# Shaping a minibinder for a bacterial Killer protein

Our target is Killer protein, from bacteria: MIKSFKHKGLRKFFETGSVSGIQPGHKQKLRIRLIALDTATCIEDMNTPGWRLHSLKGDRQGLWAIDVNRNWRIVFEFKDGNAYIVDYEDYH

We start from this 80-residue minibinder: MAGLSKRERRKLELRRLERRFVHRVEKFIEWVRRLARERAARGDPEKAAKAEAADIESLIEFIGLLYDKLVDKKAEILAQ

This is the structural model for those sequences.
């Protein structure tokens, strides 16, 4: 279950459906990835073809990422069936 | 799981995969219904209906992704 967000616009989108704080063209991809994350009970539940699930390194060690598209990703901490500090960033 | 054959363990694992599939679909439906109630409370029924239709389209796509993964995992278990 998603317990916290770092990205305020993404939180608003998840909680209310408002696209004012996200890229509107990402709406459907973000919706699917966020509900997959909210329903995940283990990290393998986020291992979907095309999402390129991977752990981050260095200063971001302990975080996971999945792609939204080739330029944007969702970043999150995952512990005991819960997701924390869910973020949404341009990373190219 | 002392006493279970490999065949019995595979059967239990297949049942677990199916229950997880149903559970995740049910959670998405609950999420769609929650947002529909919140949009209805904000008072523009035509916008609420359009937004709900978009959420249902996403639900259908998510079900497809989960189903494809379920089929692949069942095939892996049956090949053991």
């Amino acid at each position: 279950m998603i317990k916290s967000f770092k990205h305020k616009g993404l939180r608003k989108f998840f909680e209310t459906g408002s696209v004012s704080g996200i890229q509107p063209g990402h709406k459907q991809k973000l919706r699917i990835r966020l509900i997959a994350l909210d329903t995940a009970t283990c990290i393998e539940d986020m291992n979907t073809p095309g999402w390129r699930l991977h752990s981050l390194k260095g200063d971001r060690q302990g975080l996971w990422a999945i792609d939204v598209n080739r330029n944007w990703r969702i970043v999150f901490e995952f512990k005991d069936g819960n997701a924390y500090i869910v973020d949404y960033e341009d990373y190219h | 799981m002392a006493g279970l054959s490999k065949r019995e363990r595979r059967k239990l694992e297949l049942r677990r995969l199916e229950r997880r599939f149903v559970h995740r679909v049910e959670k998405f439906i609950e999420w769609v219904r929650r947002l529909a109630r919140e949009r209805a409370a904000r008072g523009d029924p035509e916008k609420a209906a359009k937004a709900e239709a978009a959420d249902i389209e996403s639900l259908i796509e998510f079900i497809g992704l989960l189903y494809d993964k379920l089929v692949d995992k069942k095939a892996e278990i049956l090949a053991q």

Every structure here comes from a model, and every effect on binding is predicted from those structures rather than measured.

## Contacts from both binder helices

Our first step pairs two binder mutations, Trp31Leu and Lys69Glu, and with them predicted binding weakens. Trp31, on the first helix, lies against the target's Phe14, Arg31 and Ile35, while Lys69, on the second, hydrogen-bonds to the target backbone at Glu44 and Asn47. The variant has no reliable placement, and we cannot separate the two effects. The starting design remains our baseline, the best so far.

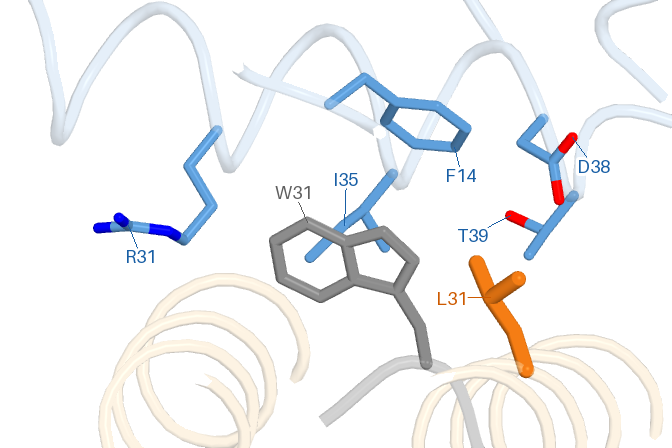
Trp31Leu is shown with the old side chain gray, the new one orange, and target residues Phe14, Arg31, Ile35, Asp38 and Thr39 blue. These views use one predicted model apiece and draw its polar contacts as dashes; a bond that most other predictions lack is treated as absent in the text.

In the presence of Leu65Ile, modelled binding appears about the same. Either isomer, on the second helix, only grazes the target's Ile32, Thr48 and Trp51, which may be why moving the branch matters little. We keep leucine.

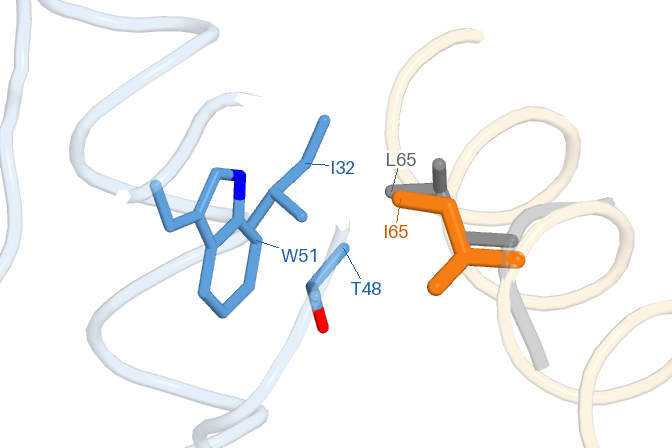
Leu65Ile appears with the target's Ile32, Thr48 and Trp51.

It is through Trp31Leu alone that the binder changes next, and its predicted affinity rises. Tryptophan's hydrogen bond to the target's Phe14 backbone goes, and leucine settles against target residues Phe14, Ile35, Asp38 and Thr39. The binder shifts, its Arg24 and Arg34 gaining salt bridges to the target's Asp45 and Asp38, respectively. Perhaps the smaller side chain lets the helix sit better.

This becomes the baseline. It also points to Lys69Glu as the trouble in our first step, plausibly because it puts negative charge near the target's Glu44 and Asp45.

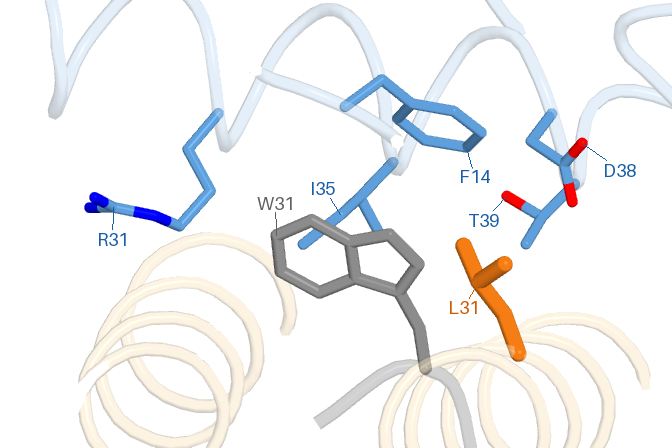
Trp31Leu is drawn among the target's Phe14, Arg31, Ile35, Asp38 and Thr39.

Next comes Lys69Met; relative to the baseline, computed binding improves. Lysine's backbone hydrogen bonds give way to methionine packing against the target's Asp45, and as the binder moves, its Arg20 gains a hydrogen bond to the target's Thr41. A flexible, neutral side chain seems to suit this spot better than either charged one. We carry Met69 forward with Leu31.

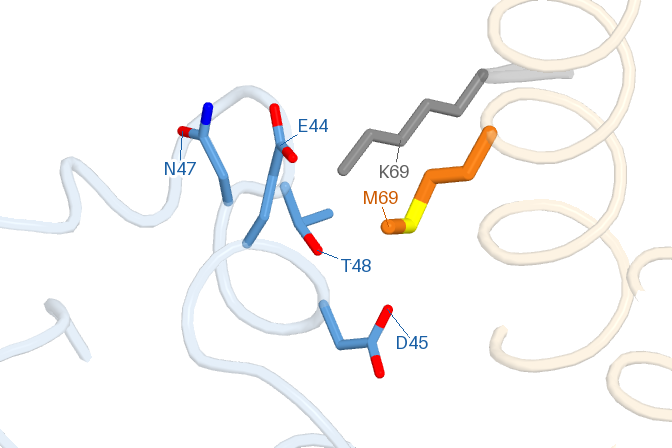
Lys69Met is shown with the target's Glu44, Asp45, Asn47 and Thr48.

## Along the target helix from Gln28 to Thr39

Given Arg24Leu, the model expects far weaker binding. Arg24, on the binder's first helix, hydrogen-bonds to the target's Thr39 and the backbone of its Ala36. A leucine side chain can make neither bond, and the variant finds no dependable pose, suggesting that arginine is an anchor. It stays.

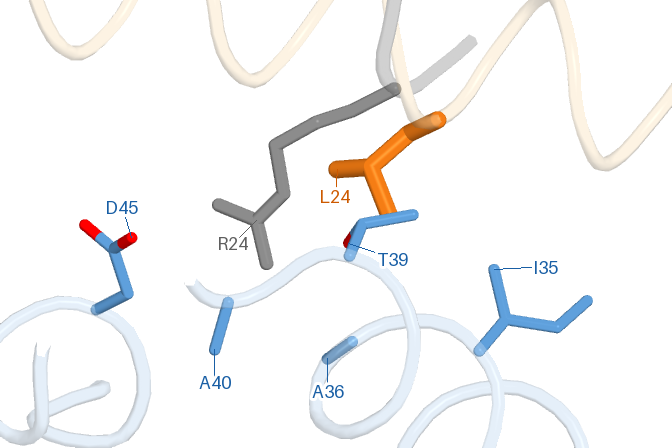
Arg24Leu appears with the target's Ile35, Ala36, Thr39, Ala40 and Asp45.

Now Leu31Gln with Lys73Asn, versus the baseline: a large predicted advantage to the baseline. The binder's Leu31 by now only brushes the target's Phe14, Arg31 and Ile35. In a shifted pose, glutamine hydrogen-bonds to the target's Asp38 and rests on its Thr39, while binder position 73 has no lasting contact either way. A polar group may be unwelcome beside that hydrophobic patch, but this step isolates neither mutation.

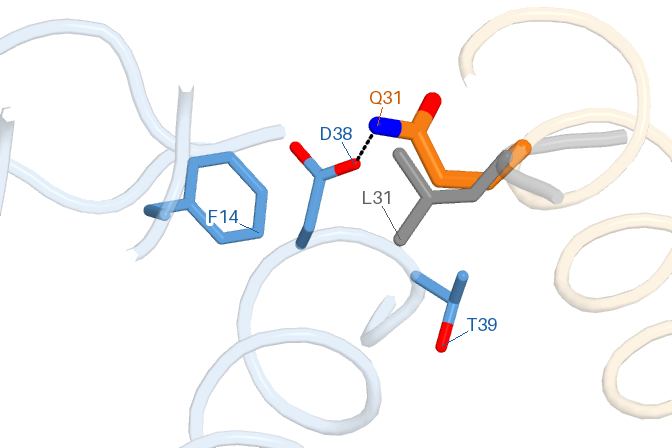
Leu31Gln is shown with the target's Phe14, Asp38 and Thr39, the old binder laid onto the new pose.

With Ser58Leu, predicted binding weakens sharply. Serine, on the second helix, fits against the target's Arg31 and Ile32, and leucine reaches its Ile35 as well. Elsewhere, though, the binder's Arg20 and Arg34 lose hydrogen bonds. Extra bulk here may disturb the wider fit, and we keep serine.

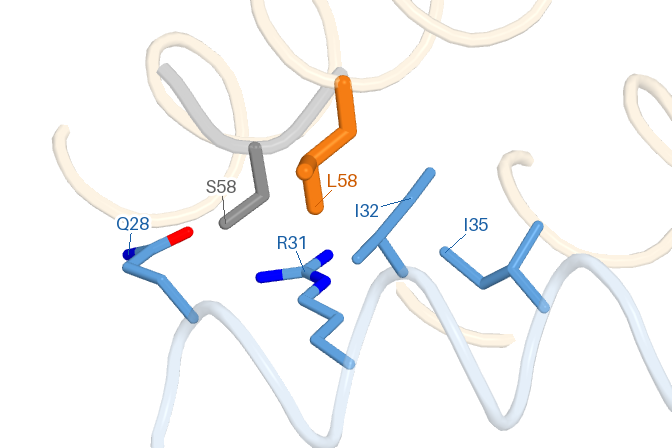
Ser58Leu is drawn with the target's Gln28, Arg31, Ile32 and Ile35.

In the presence of Leu31Phe, modelled binding appears greatly diminished. The ring makes fuller contact than leucine with the target's Phe14 and Ile35, yet the binder's Phe28 leaves the target's Arg31, and the binder's Arg34 loses a hydrogen bond. Taken with tryptophan and glutamine, this suggests a preference for a medium-sized aliphatic side chain. Leucine stays.

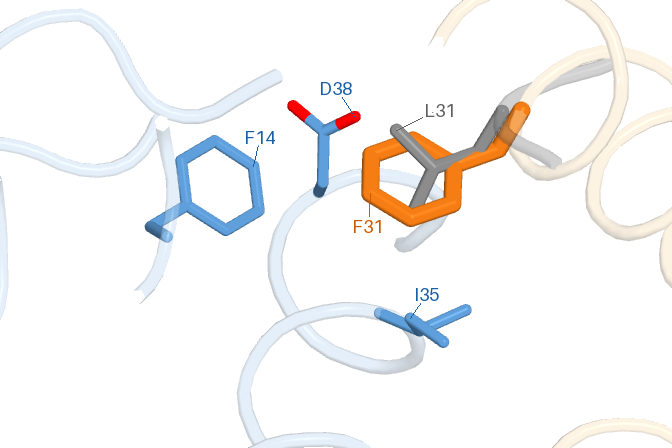
Leu31Phe appears with the target's Phe14, Ile35 and Asp38, the old binder superposed on the new pose.

We next modify the binder through Glu57Ile, and its predicted affinity falls steeply. This second-helix glutamate only skims the target's Gln28, and isoleucine makes no consistent contact. The pose shifts, but the local contacts do not explain so large a loss. The baseline stands.

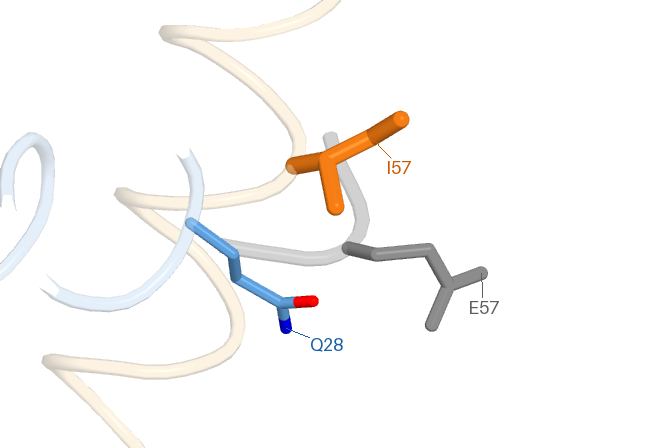
Glu57Ile is shown with the target's Gln28.

## Around the target's Glu15, Thr16 and Arg31

On to Arg34His; relative to the baseline, computed binding is essentially unchanged. In the current baseline this first-helix arginine hydrogen-bonds to the backbone of the target's Glu15. Histidine does the same, which may account for the tie. We retain arginine.

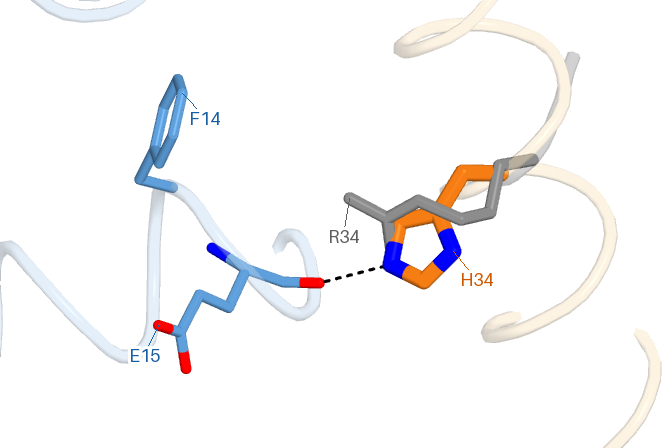
Arg34His appears with the target's Phe14 and Glu15.

Given Asp55Met, the model expects much poorer binding. Asp55, on the binder's second helix, forms a salt bridge with the target's Arg31. Methionine has no charge to offer, and the variant cannot be placed with confidence. The charge pair looks important, and we keep it.

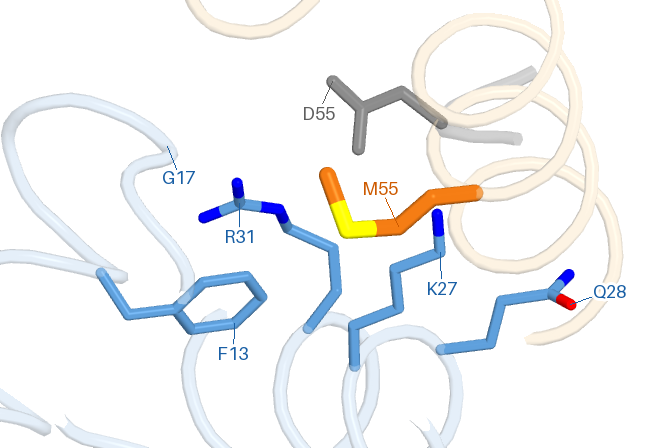
Asp55Met is laid onto the earlier design's pose, with the target's Phe13, Gly17, Lys27, Gln28 and Arg31.

Arg39Tyr versus the baseline: the prediction strongly favors the baseline. Arg39, on the binder's first helix, sits near the target's Arg31, so you might expect removing a like charge to help. Yet with tyrosine no convincing pose emerges, and the contacts do not tell us why.

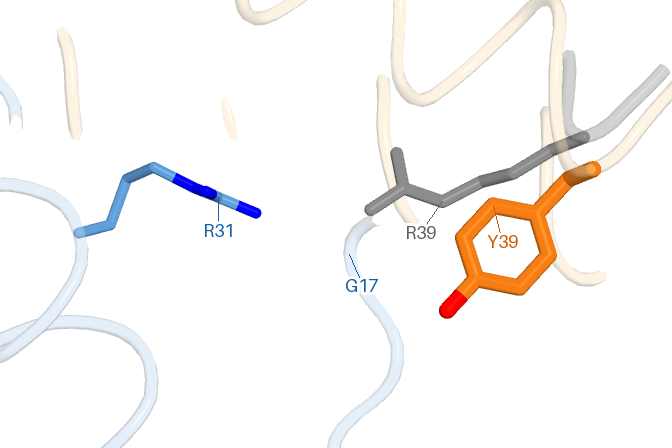
Arg39Tyr is placed on the earlier design's pose, with the target's Gly17 and Arg31.

With Leu35Glu and Glu38Arg together, predicted binding drops a long way. On the binder's first helix, Leu35 rests on the target's Thr16, and Glu38 just reaches the target's Glu15. The variant's placement is uncertain. Putting a charge at a packing position could be costly, but so could the nearby charge reversal, and we adopt neither.

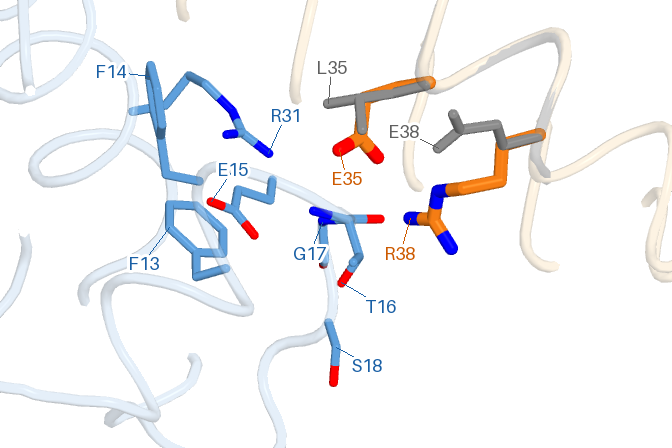
Leu35Glu and Glu38Arg are laid onto the earlier design's pose, with target residues Phe13 through Ser18 and Arg31.

## The target's Ile32 and Ile35, and their surroundings

In the presence of Glu61Asp, modelled binding appears much reduced. Both acids contact the target's Ile32 from the second helix, but the pose shifts, and the binder's Arg34 and Leu35 lose hold of the target's Glu15 and Thr16. The charge is the same, so length may be what matters. Glutamate stays.

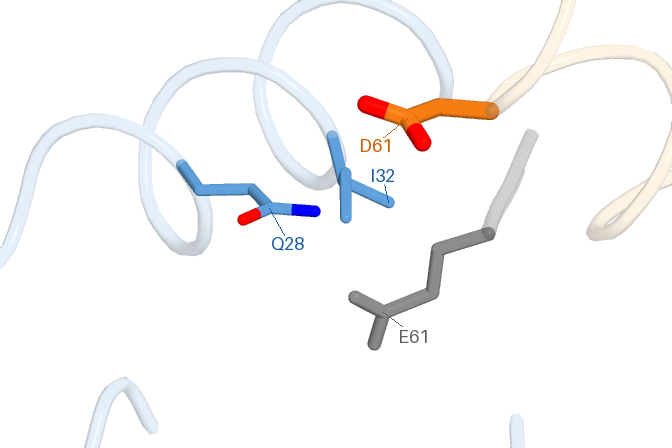
Glu61Asp is drawn with the target's Gln28 and Ile32.

When the binder is modified through Phe28Trp, its expected affinity falls sharply. Phenylalanine, on the first helix, lies against the target's Arg31 and Ile35; tryptophan meets the target's Ile35 and Thr39. The binder's Arg20, Arg34 and Leu35 all lose contacts, so the larger ring may unsettle that helix's fit. We set it aside.

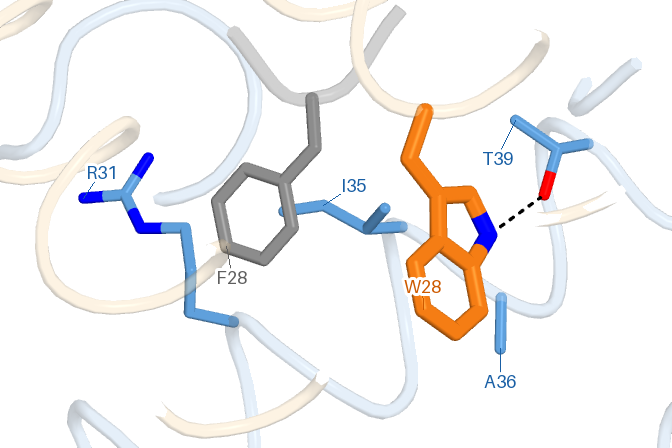
Phe28Trp appears with the target's Arg31, Ile35, Ala36 and Thr39.

Now Glu52Asn; relative to the baseline, predicted binding improves. Neither side chain at this second-helix position stays in touch with the target, so the effect is presumably indirect. The pose shifts: the binder's Arg24 gains a salt bridge to the target's Asp45 and a hydrogen bond to the target's Thr39 backbone, while binder residues Arg20 and Arg34 lose hydrogen bonds. Those same losses accompany several poorer variants, so they cannot alone explain the earlier setbacks. Asn52 joins the baseline.

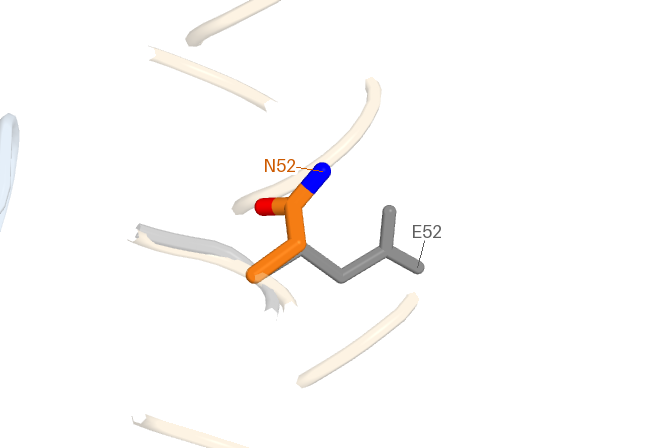
Glu52Asn is shown with the old binder laid onto the new pose and no target residue near enough to draw.

Given Phe28Gly and Leu65Ile together, the model expects improved binding. Where phenylalanine presses on the target's Ile35 and Thr39, glycine hardly reaches that threonine. Where leucine leans on the target's Thr48, isoleucine only grazes it and the target's Ile32. Meanwhile the binder's Ser58 gains a hydrogen bond to the target's Arg31, and binder residues Leu59 and Phe62 close onto the target's Ile35.

Removing the ring may make room for the second helix. But Leu65Ile's earlier tie comes from a different baseline, so the credit belongs to the pair, and we keep both.

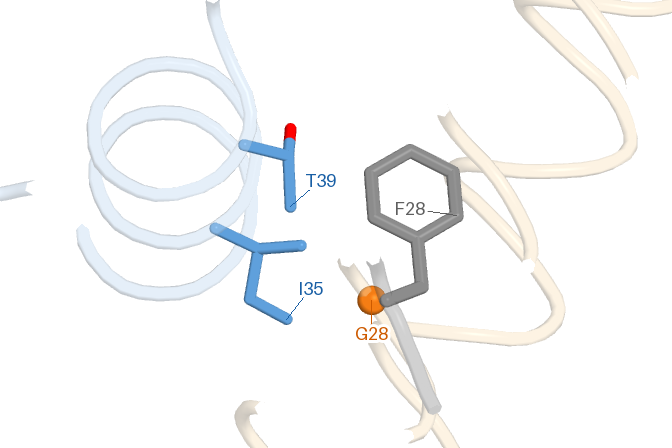
Phe28Gly is drawn with the target's Ile35 and Thr39.

## The whole interface

Our best design carries Phe28Gly, Trp31Leu, Glu52Asn, Leu65Ile and Lys69Met. Its interface is modelled with confidence, and it is predicted to bind far better than the start.

Here is its sequence: MAGLSKRERRKLELRRLERRFVHRVEKGIELVRRLARERAARGDPEKAAKANAADIESLIEFIGILYDMLVDKKAEILAQ

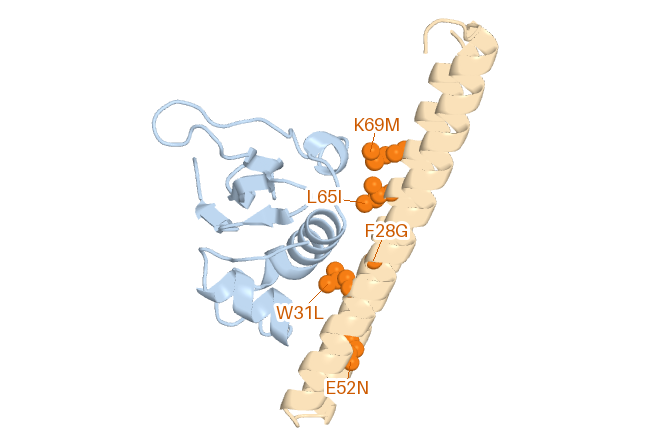
The final complex shows the target in pale blue, the binder in pale orange, and side chains that differ from the start as orange spheres.

So what does this target want? The predictions favor polar anchors on both helices: arginine at binder position 24, bonding to the target's Thr39 and nearby backbone, and aspartate at binder position 55, paired with the target's Arg31. Between them, the binder's hydrophobic Leu31, Leu59 and Phe62 cover the target's Ile35, and the binder's Leu35 meets the target's Phe14.

Elsewhere on the binder, they favor a small serine at 58, glutamate at 57 and 61, and neutral methionine at 69, which ends up against the target's Thr48 and Pro49. They also favor keeping the binder's Arg39, which finally bonds to the target backbone at Phe14 and Glu15. Asparagine at 52 helps, apparently indirectly, as does glycine at 28 paired with isoleucine at 65.

The predictions argue against removing the anchors, adding bulk at binder positions 28 or 58, or putting an aromatic ring at 31 or an acid at 69. In these models, a side chain that touches more of the target can still leave the binder as a whole fitting less well.